Client: Which surface of this phage tail assembly protein does the antibody Fv cover?

Target: MQTVKLSAPLQVGGKDVWELTVRPSTIGDEEDAMQDAVGMGKATNPLTTEMTLLARIARVPYDALRGLSSGDYLKLRAAFNVVNRVNAVNADQENPTPEAAGTPEQA

Starting design: VH: QVQLVQSGAEVKKPGASVKVSCKASGYTSTTSPVNWMRQAPGQGLEWMGWIVPYLNYKKYADKFQGRVTFTLDTSISTAYMELSRLRSDDTAVYYCARQRSFFNGELEYWGQGTLVTVSS VL: DVVMTQSPLSLPVTLGQPASISCRSSQSPDNILLIGFLHWYLQKPGQSPQLLIYKLSNRASGVPDRFSGSGSGTDFTLKISRVEAEDVGVYYCMQTWEIPHTFGQGTKLEIK

Consultant: A mostly helical one. VH lies over the target from Ile27 to Leu53, while VL reaches Thr44, Pro46, Leu47 and the helix bearing Tyr73 and Arg77. Numbering runs sequentially along each chain, not by an antibody scheme. Every structure and binding outcome here is a computed prediction, not a measurement.

Client: What happens with VH Tyr57→Leu?

Consultant: That candidate is less likely to bind, by the model. The CDR-H2 tyrosine rests against target Val38 and Ala43, whereas leucine cannot be placed reliably. Losing the broad ring may cost packing, but that is an inference. The start remains the working design.

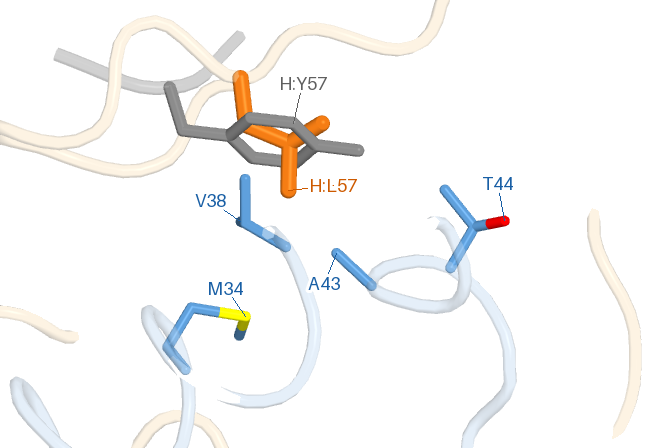
VH Tyr57→Leu near target Met34, Val38, Ala43 and Thr44, with the old side chain gray, the new one orange and the target's residues blue. In every panel, a dashed line is a polar contact in that particular model; a bond that most other predictions lack is treated as absent in the text.

Client: And VL Phe37→Met, in CDR-L1?

Consultant: Predicted binding becomes less likely, so phenylalanine stays. Its ring lies against target Pro46, and the methionine version has no dependable pose. A flexible chain may be a poor substitute for a flat face beside proline.

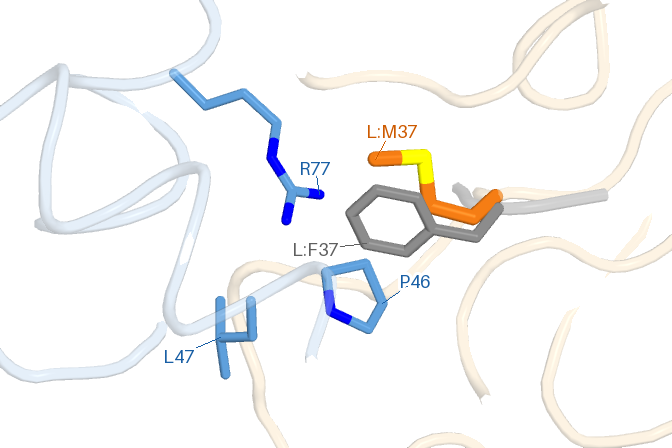
VL Phe37→Met, laid onto the earlier design's pose, with target Pro46, Leu47 and Arg77.

Client: What about VH Tyr54→Lys + VH Tyr57→Ile?

Consultant: The model finds this pair more likely to bind, and it becomes the working design. Tyr54 only leans on target Glu31, while lysine forms a salt bridge with it. Ile57 just grazes target Ala43 and Thr44. The binder shifts, bringing VH Phe102 onto target Ala43 and VL Asn31 onto Leu47, while VH Val52 leaves target Met34 and VH Lys59 leaves Thr44. Charge pairing is a plausible reason, but neither edit can be credited alone.

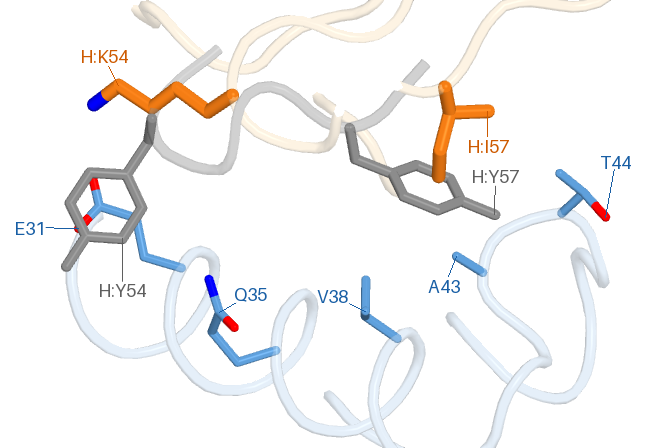
VH Tyr54→Lys + VH Tyr57→Ile, with target Glu31, Gln35, Val38, Ala43 and Thr44.

Client: How does VL Gly36→Ser fare?

Consultant: It is far less likely to bind, by the model, and is dropped. This CDR-L1 glycine lightly brushes target Arg77; with serine, no trustworthy pose emerges. Perhaps there is no room for a side chain, or the loop needs a backbone shape that glycine adopts most easily.

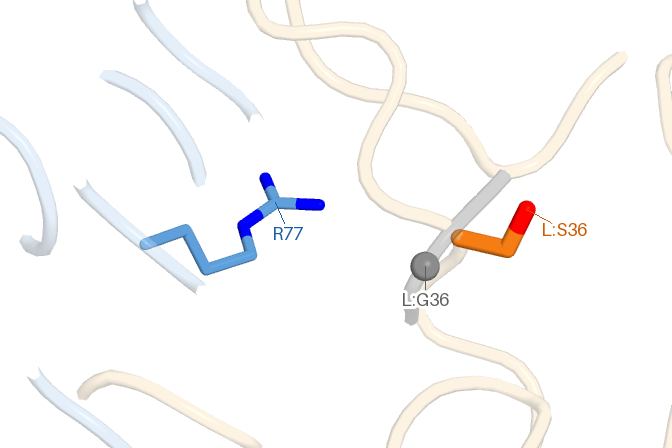
VL Gly36→Ser, laid onto the earlier design's pose, beside target Arg77.

Client: And VL Ile32→Thr, in the same loop?

Consultant: Binding is predicted to be more likely, so threonine joins the working design. Isoleucine hardly reaches target Ser70, and threonine holds no lasting contact, so the contacts don't explain the gain. A smaller, more polar residue may simply suit a position with little to pack against.

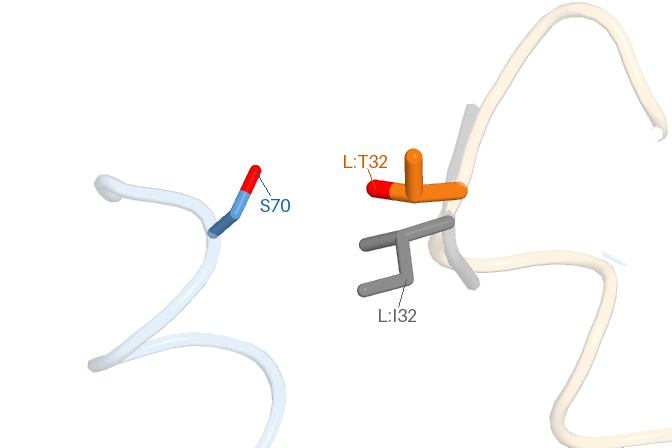
VL Ile32→Thr beside target Ser70.

Client: What comes of VH Tyr27→His + VH Leu55→Phe?

Consultant: The modelled chance of binding is about the same, and neither is kept. In CDR-H1, histidine sits against target Ile27 as tyrosine does. In CDR-H2, phenylalanine keeps leucine's contact with target Met34 and adds Gln35. As the pose moves, VL Ile99 meets target Thr44, but VH Arg100 parts from target Arg85. The gains and the loss may cancel.

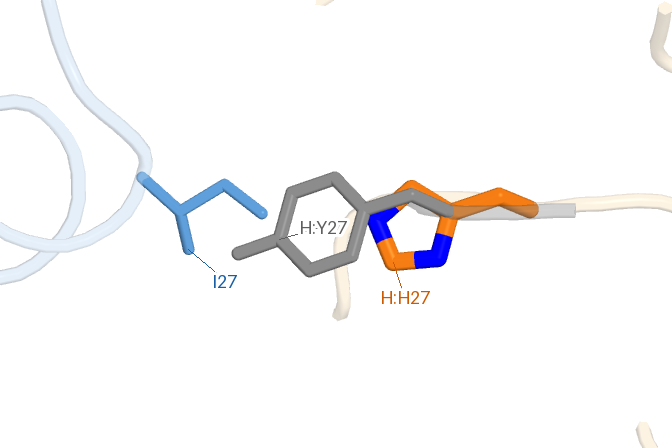
VH Tyr27→His beside target Ile27.

Client: Suppose it is VH Tyr27→His + VL Ile99→Asp?

Consultant: Then the model rates binding less likely, and the working design stands. Here histidine has no stable hold on target Ile27. In CDR-L3, Ile99 has no regular partner, and aspartate only skims target Thr44. The pose shifts, and VH Arg100 again loses target Arg85. Packing is lost with little in return, though the blame can't be assigned to either edit.

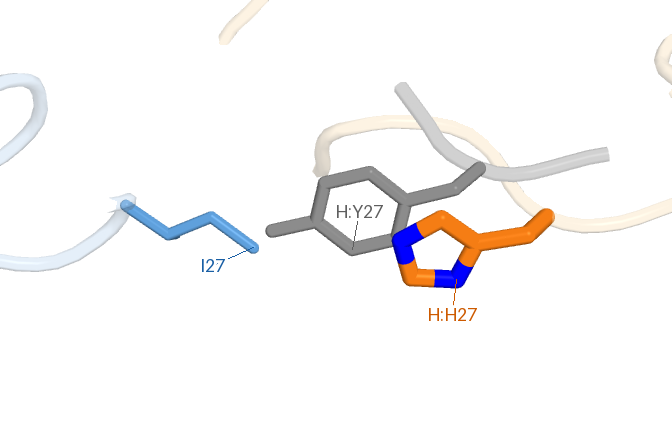
VH Tyr27→His, shown with target Ile27.

Client: What does VH Leu55→Phe do alone?

Consultant: It leaves the predicted likelihood of binding essentially unchanged, so leucine stays. The larger ring extends from target Met34 to Gln35 and Val38, but the binder moves and VH Arg100 comes off target Arg85. Covering more surface locally need not help the whole interface.

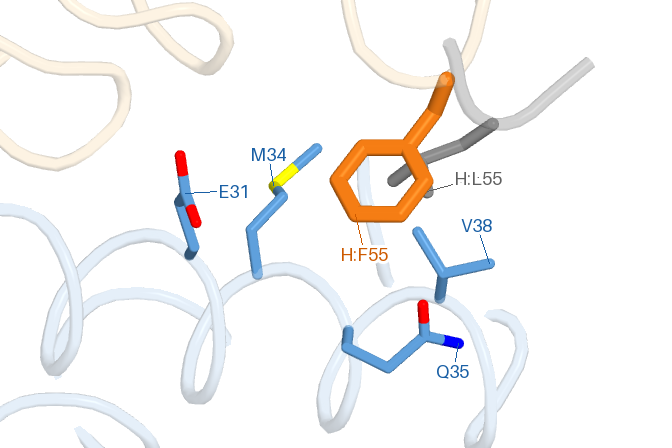
VH Leu55→Phe, with target Glu31, Met34, Gln35 and Val38.

Client: And VH Tyr27→Val + VL Asn31→His?

Consultant: About as likely to bind, by the model, and not carried forward. The shorter valine gives up target Ile27, while histidine keeps asparagine's contact with target Leu47. The pose shifts, separating VH Arg100 from target Arg85. Those lost contacts appear dispensable, unless histidine compensates.

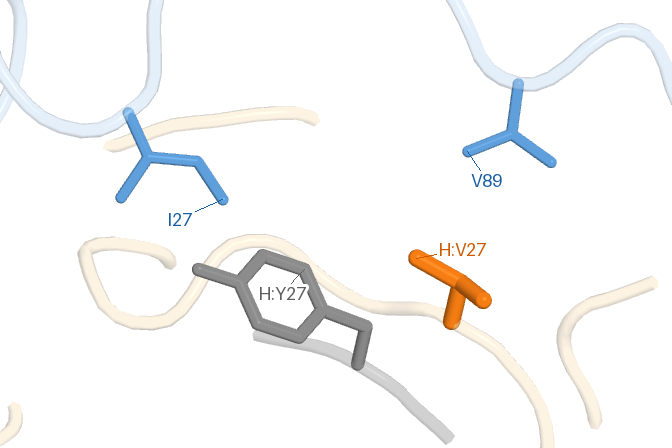
VH Tyr27→Val, with target Ile27 and Val89.

Client: What about VH Gly105→Pro, in CDR-H3?

Consultant: This candidate is more likely to bind, by the model, and becomes the working design. Neither residue touches the target consistently, but the pose adjusts and VL Phe37 gains contact with target Leu47. Proline restricts the backbone, so it may help indirectly by holding the loop in a useful shape.

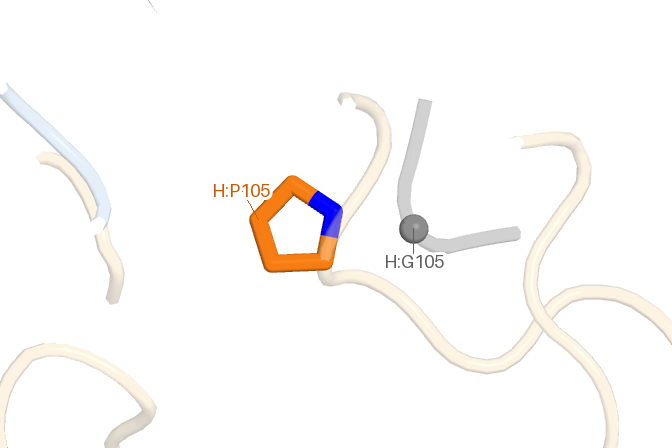
VH Gly105→Pro, with no target residue close enough to be drawn.

Client: How about VL Thr96→Ser?

Consultant: The model sees no real change in the chance of binding, and threonine stays. Either residue at this CDR-L3 position only brushes target Pro46. Although the pose moves, threonine's extra methyl group seems to matter little.

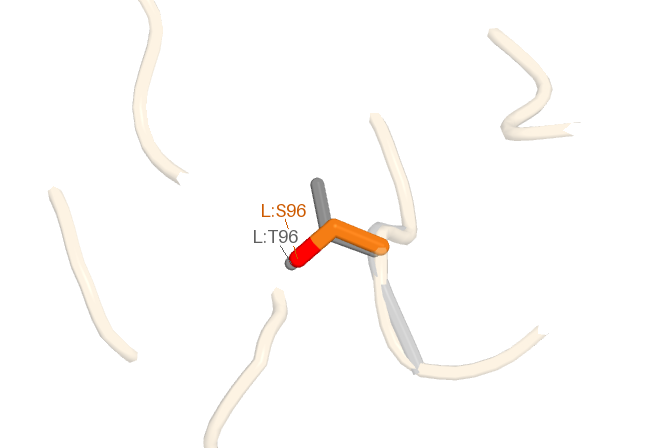
VL Thr96→Ser, with no target residue near enough to be drawn.

Client: What does VL Phe37→Arg give?

Consultant: A candidate far less likely to bind, by the model, so it is set aside. In the working design, phenylalanine nestles against target Pro46, Leu47 and Arg77; arginine retains only Pro46. The binder shifts, VH Asn104 loses its hydrogen bond to target Asn84, and VL Lys55 loses both its salt bridge to target Glu50 and its hydrogen bond to Asn81. A positive charge probably fits poorly among nonpolar side chains and beside another arginine.

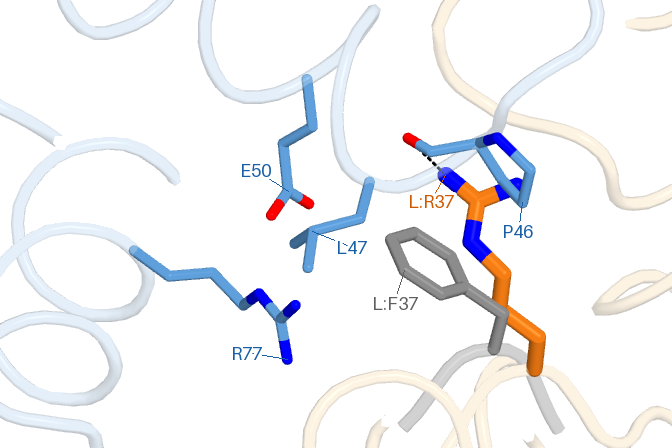
VL Phe37→Arg, with target Pro46, Leu47, Glu50 and Arg77.

Client: And the opposite charge, VL Phe37→Asp?

Consultant: Binding is again predicted to be far less likely, and phenylalanine remains. Aspartate does form a salt bridge with target Arg77 in a shifted pose, but the ring's packing is gone. The charge pair apparently cannot replace that nonpolar contact.

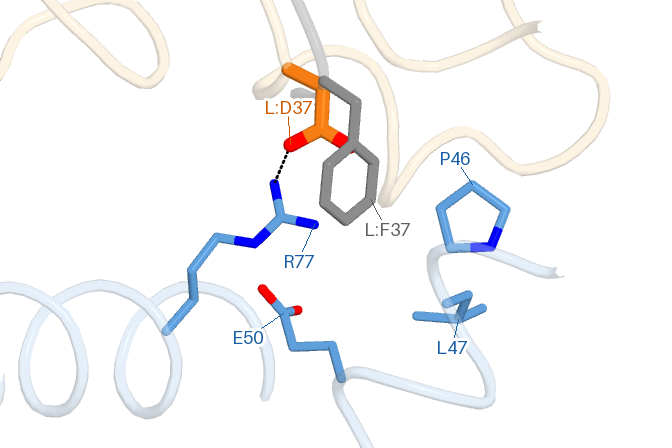
VL Phe37→Asp, with target Pro46, Leu47, Glu50 and Arg77.

Client: What happens with VH Phe103→Asn?

Consultant: The model makes binding less likely, so the edit is dropped. This CDR-H3 ring fits among target Glu30, Ala33, Met34, Thr49 and Leu53. Asparagine keeps Leu53 and hydrogen-bonds to the Thr49 backbone, but loses the rest. With the shift, VH Thr31 meets target Glu31 and VH Arg100 meets target Asn84, while VH Asn104 loses its hydrogen bond there. A small polar group probably leaves this site underfilled.

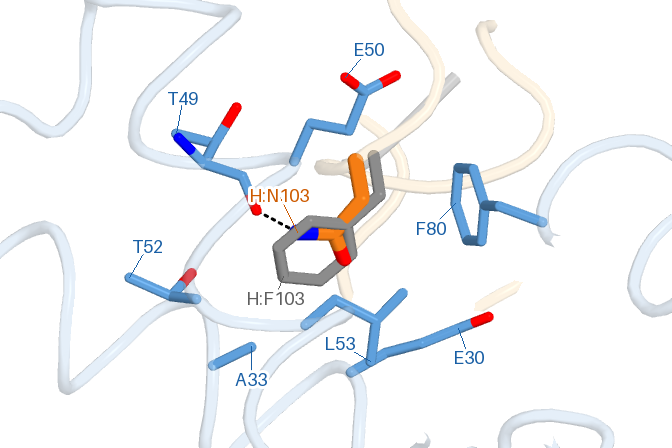
VH Phe103→Asn, with the old binder laid onto the new pose, among target Glu30, Ala33, Thr49, Glu50, Thr52, Leu53 and Phe80.

Client: How does VL Phe37→Glu do?

Consultant: Its predicted chance of binding is far lower, and it is not kept. Although longer than aspartate, glutamate finds no lasting partner in place of the ring's contacts with target Pro46, Leu47 and Arg77. The pose moves, and VH Asn104 and VL Lys55 lose the same polar links as with arginine. The ring may help position those residues too.

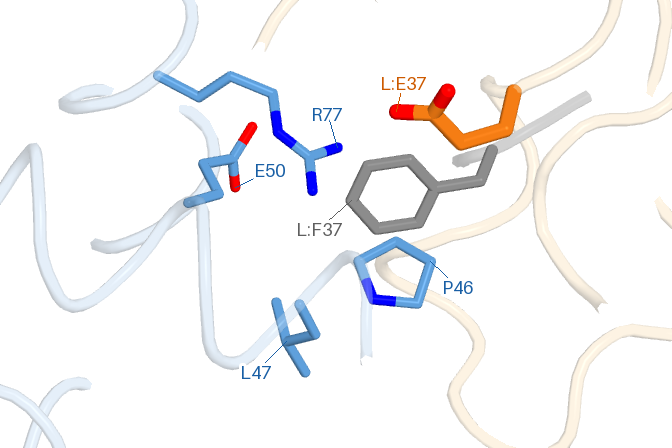
VL Phe37→Glu, with target Pro46, Leu47, Glu50 and Arg77.

Client: And VH Ser101→Tyr?

Consultant: Far less likely to bind, by the model, so serine stays. This CDR-H3 serine scarcely meets target Glu30. Tyrosine presses against it, but the binder shifts, breaking the hydrogen bonds from VH Asn104 to target Asn84 and from VL Lys55 to target Asn81. The added bulk may push the binder out of register with that helix.

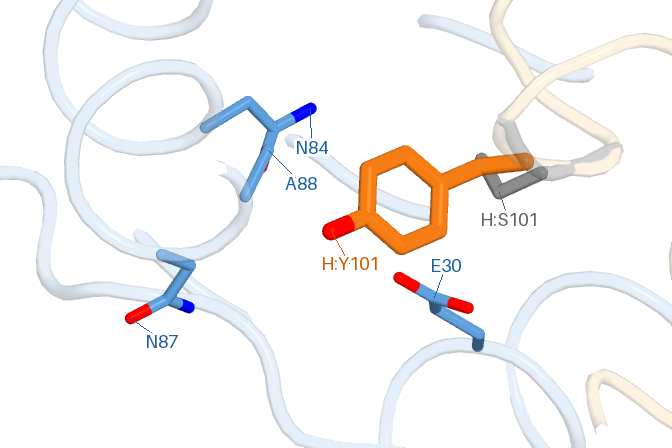
VH Ser101→Tyr, with target Glu30, Asn84, Asn87 and Ala88.

Client: Which design comes out best?

Consultant: The one carrying VH Tyr54→Lys + VH Tyr57→Ile + VH Gly105→Pro + VL Ile32→Thr. By the model, it is far more likely to bind than the start, and its interface is predicted with confidence.

Final design: VH: QVQLVQSGAEVKKPGASVKVSCKASGYTSTTSPVNWMRQAPGQGLEWMGWIVPKLNIKKYADKFQGRVTFTLDTSISTAYMELSRLRSDDTAVYYCARQRSFFNPELEYWGQGTLVTVSS VL: DVVMTQSPLSLPVTLGQPASISCRSSQSPDNTLLIGFLHWYLQKPGQSPQLLIYKLSNRASGVPDRFSGSGSGTDFTLKISRVEAEDVGVYYCMQTWEIPHTFGQGTKLEIK

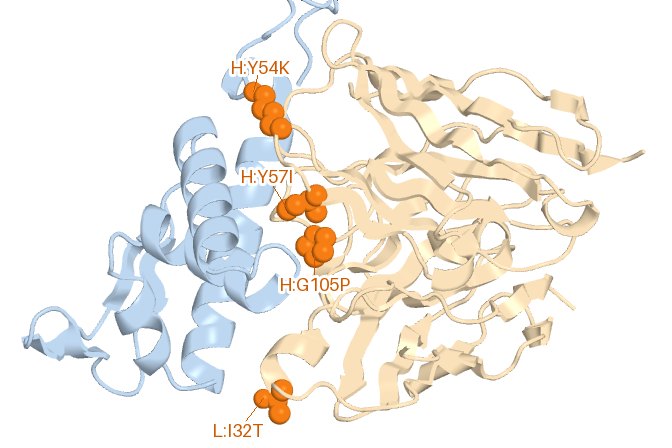
The whole final complex, with the target pale blue, the binder pale orange and the side chains that differ from the start as orange spheres.

Client: So what does this target want from a binder?

Consultant: The predictions favor nonpolar packing built around aromatic rings: VH Phe103 between target Met34 and Leu53, and VL Phe37 against target Pro46, Leu47 and Arg77. Around them, VH Leu55 and Phe102 cover target Met34, while VL Leu33 and Leu34 cover target Leu47.

Polar partners complete the modelled interface, though no edit tests them directly. VL Lys55 engages target Glu50 and Asn81, VH Asn104 bonds to target Asn84, and VH Glu106 and Glu108 pair with target Arg85. Target Glu31 takes a hydrogen bond from VH Thr30; the earlier VH Lys54 salt bridge is not among the final design's main contacts.

The predictions also favor lysine with isoleucine at VH 54 and 57, proline at VH 105, threonine at VL 32, glycine at VL 36 and a small residue at VH 101. They disfavor charge or methionine at VL 37, a small polar replacement at VH 103, and new contacts won at the expense of the bonds to target Asn81 and Asn84.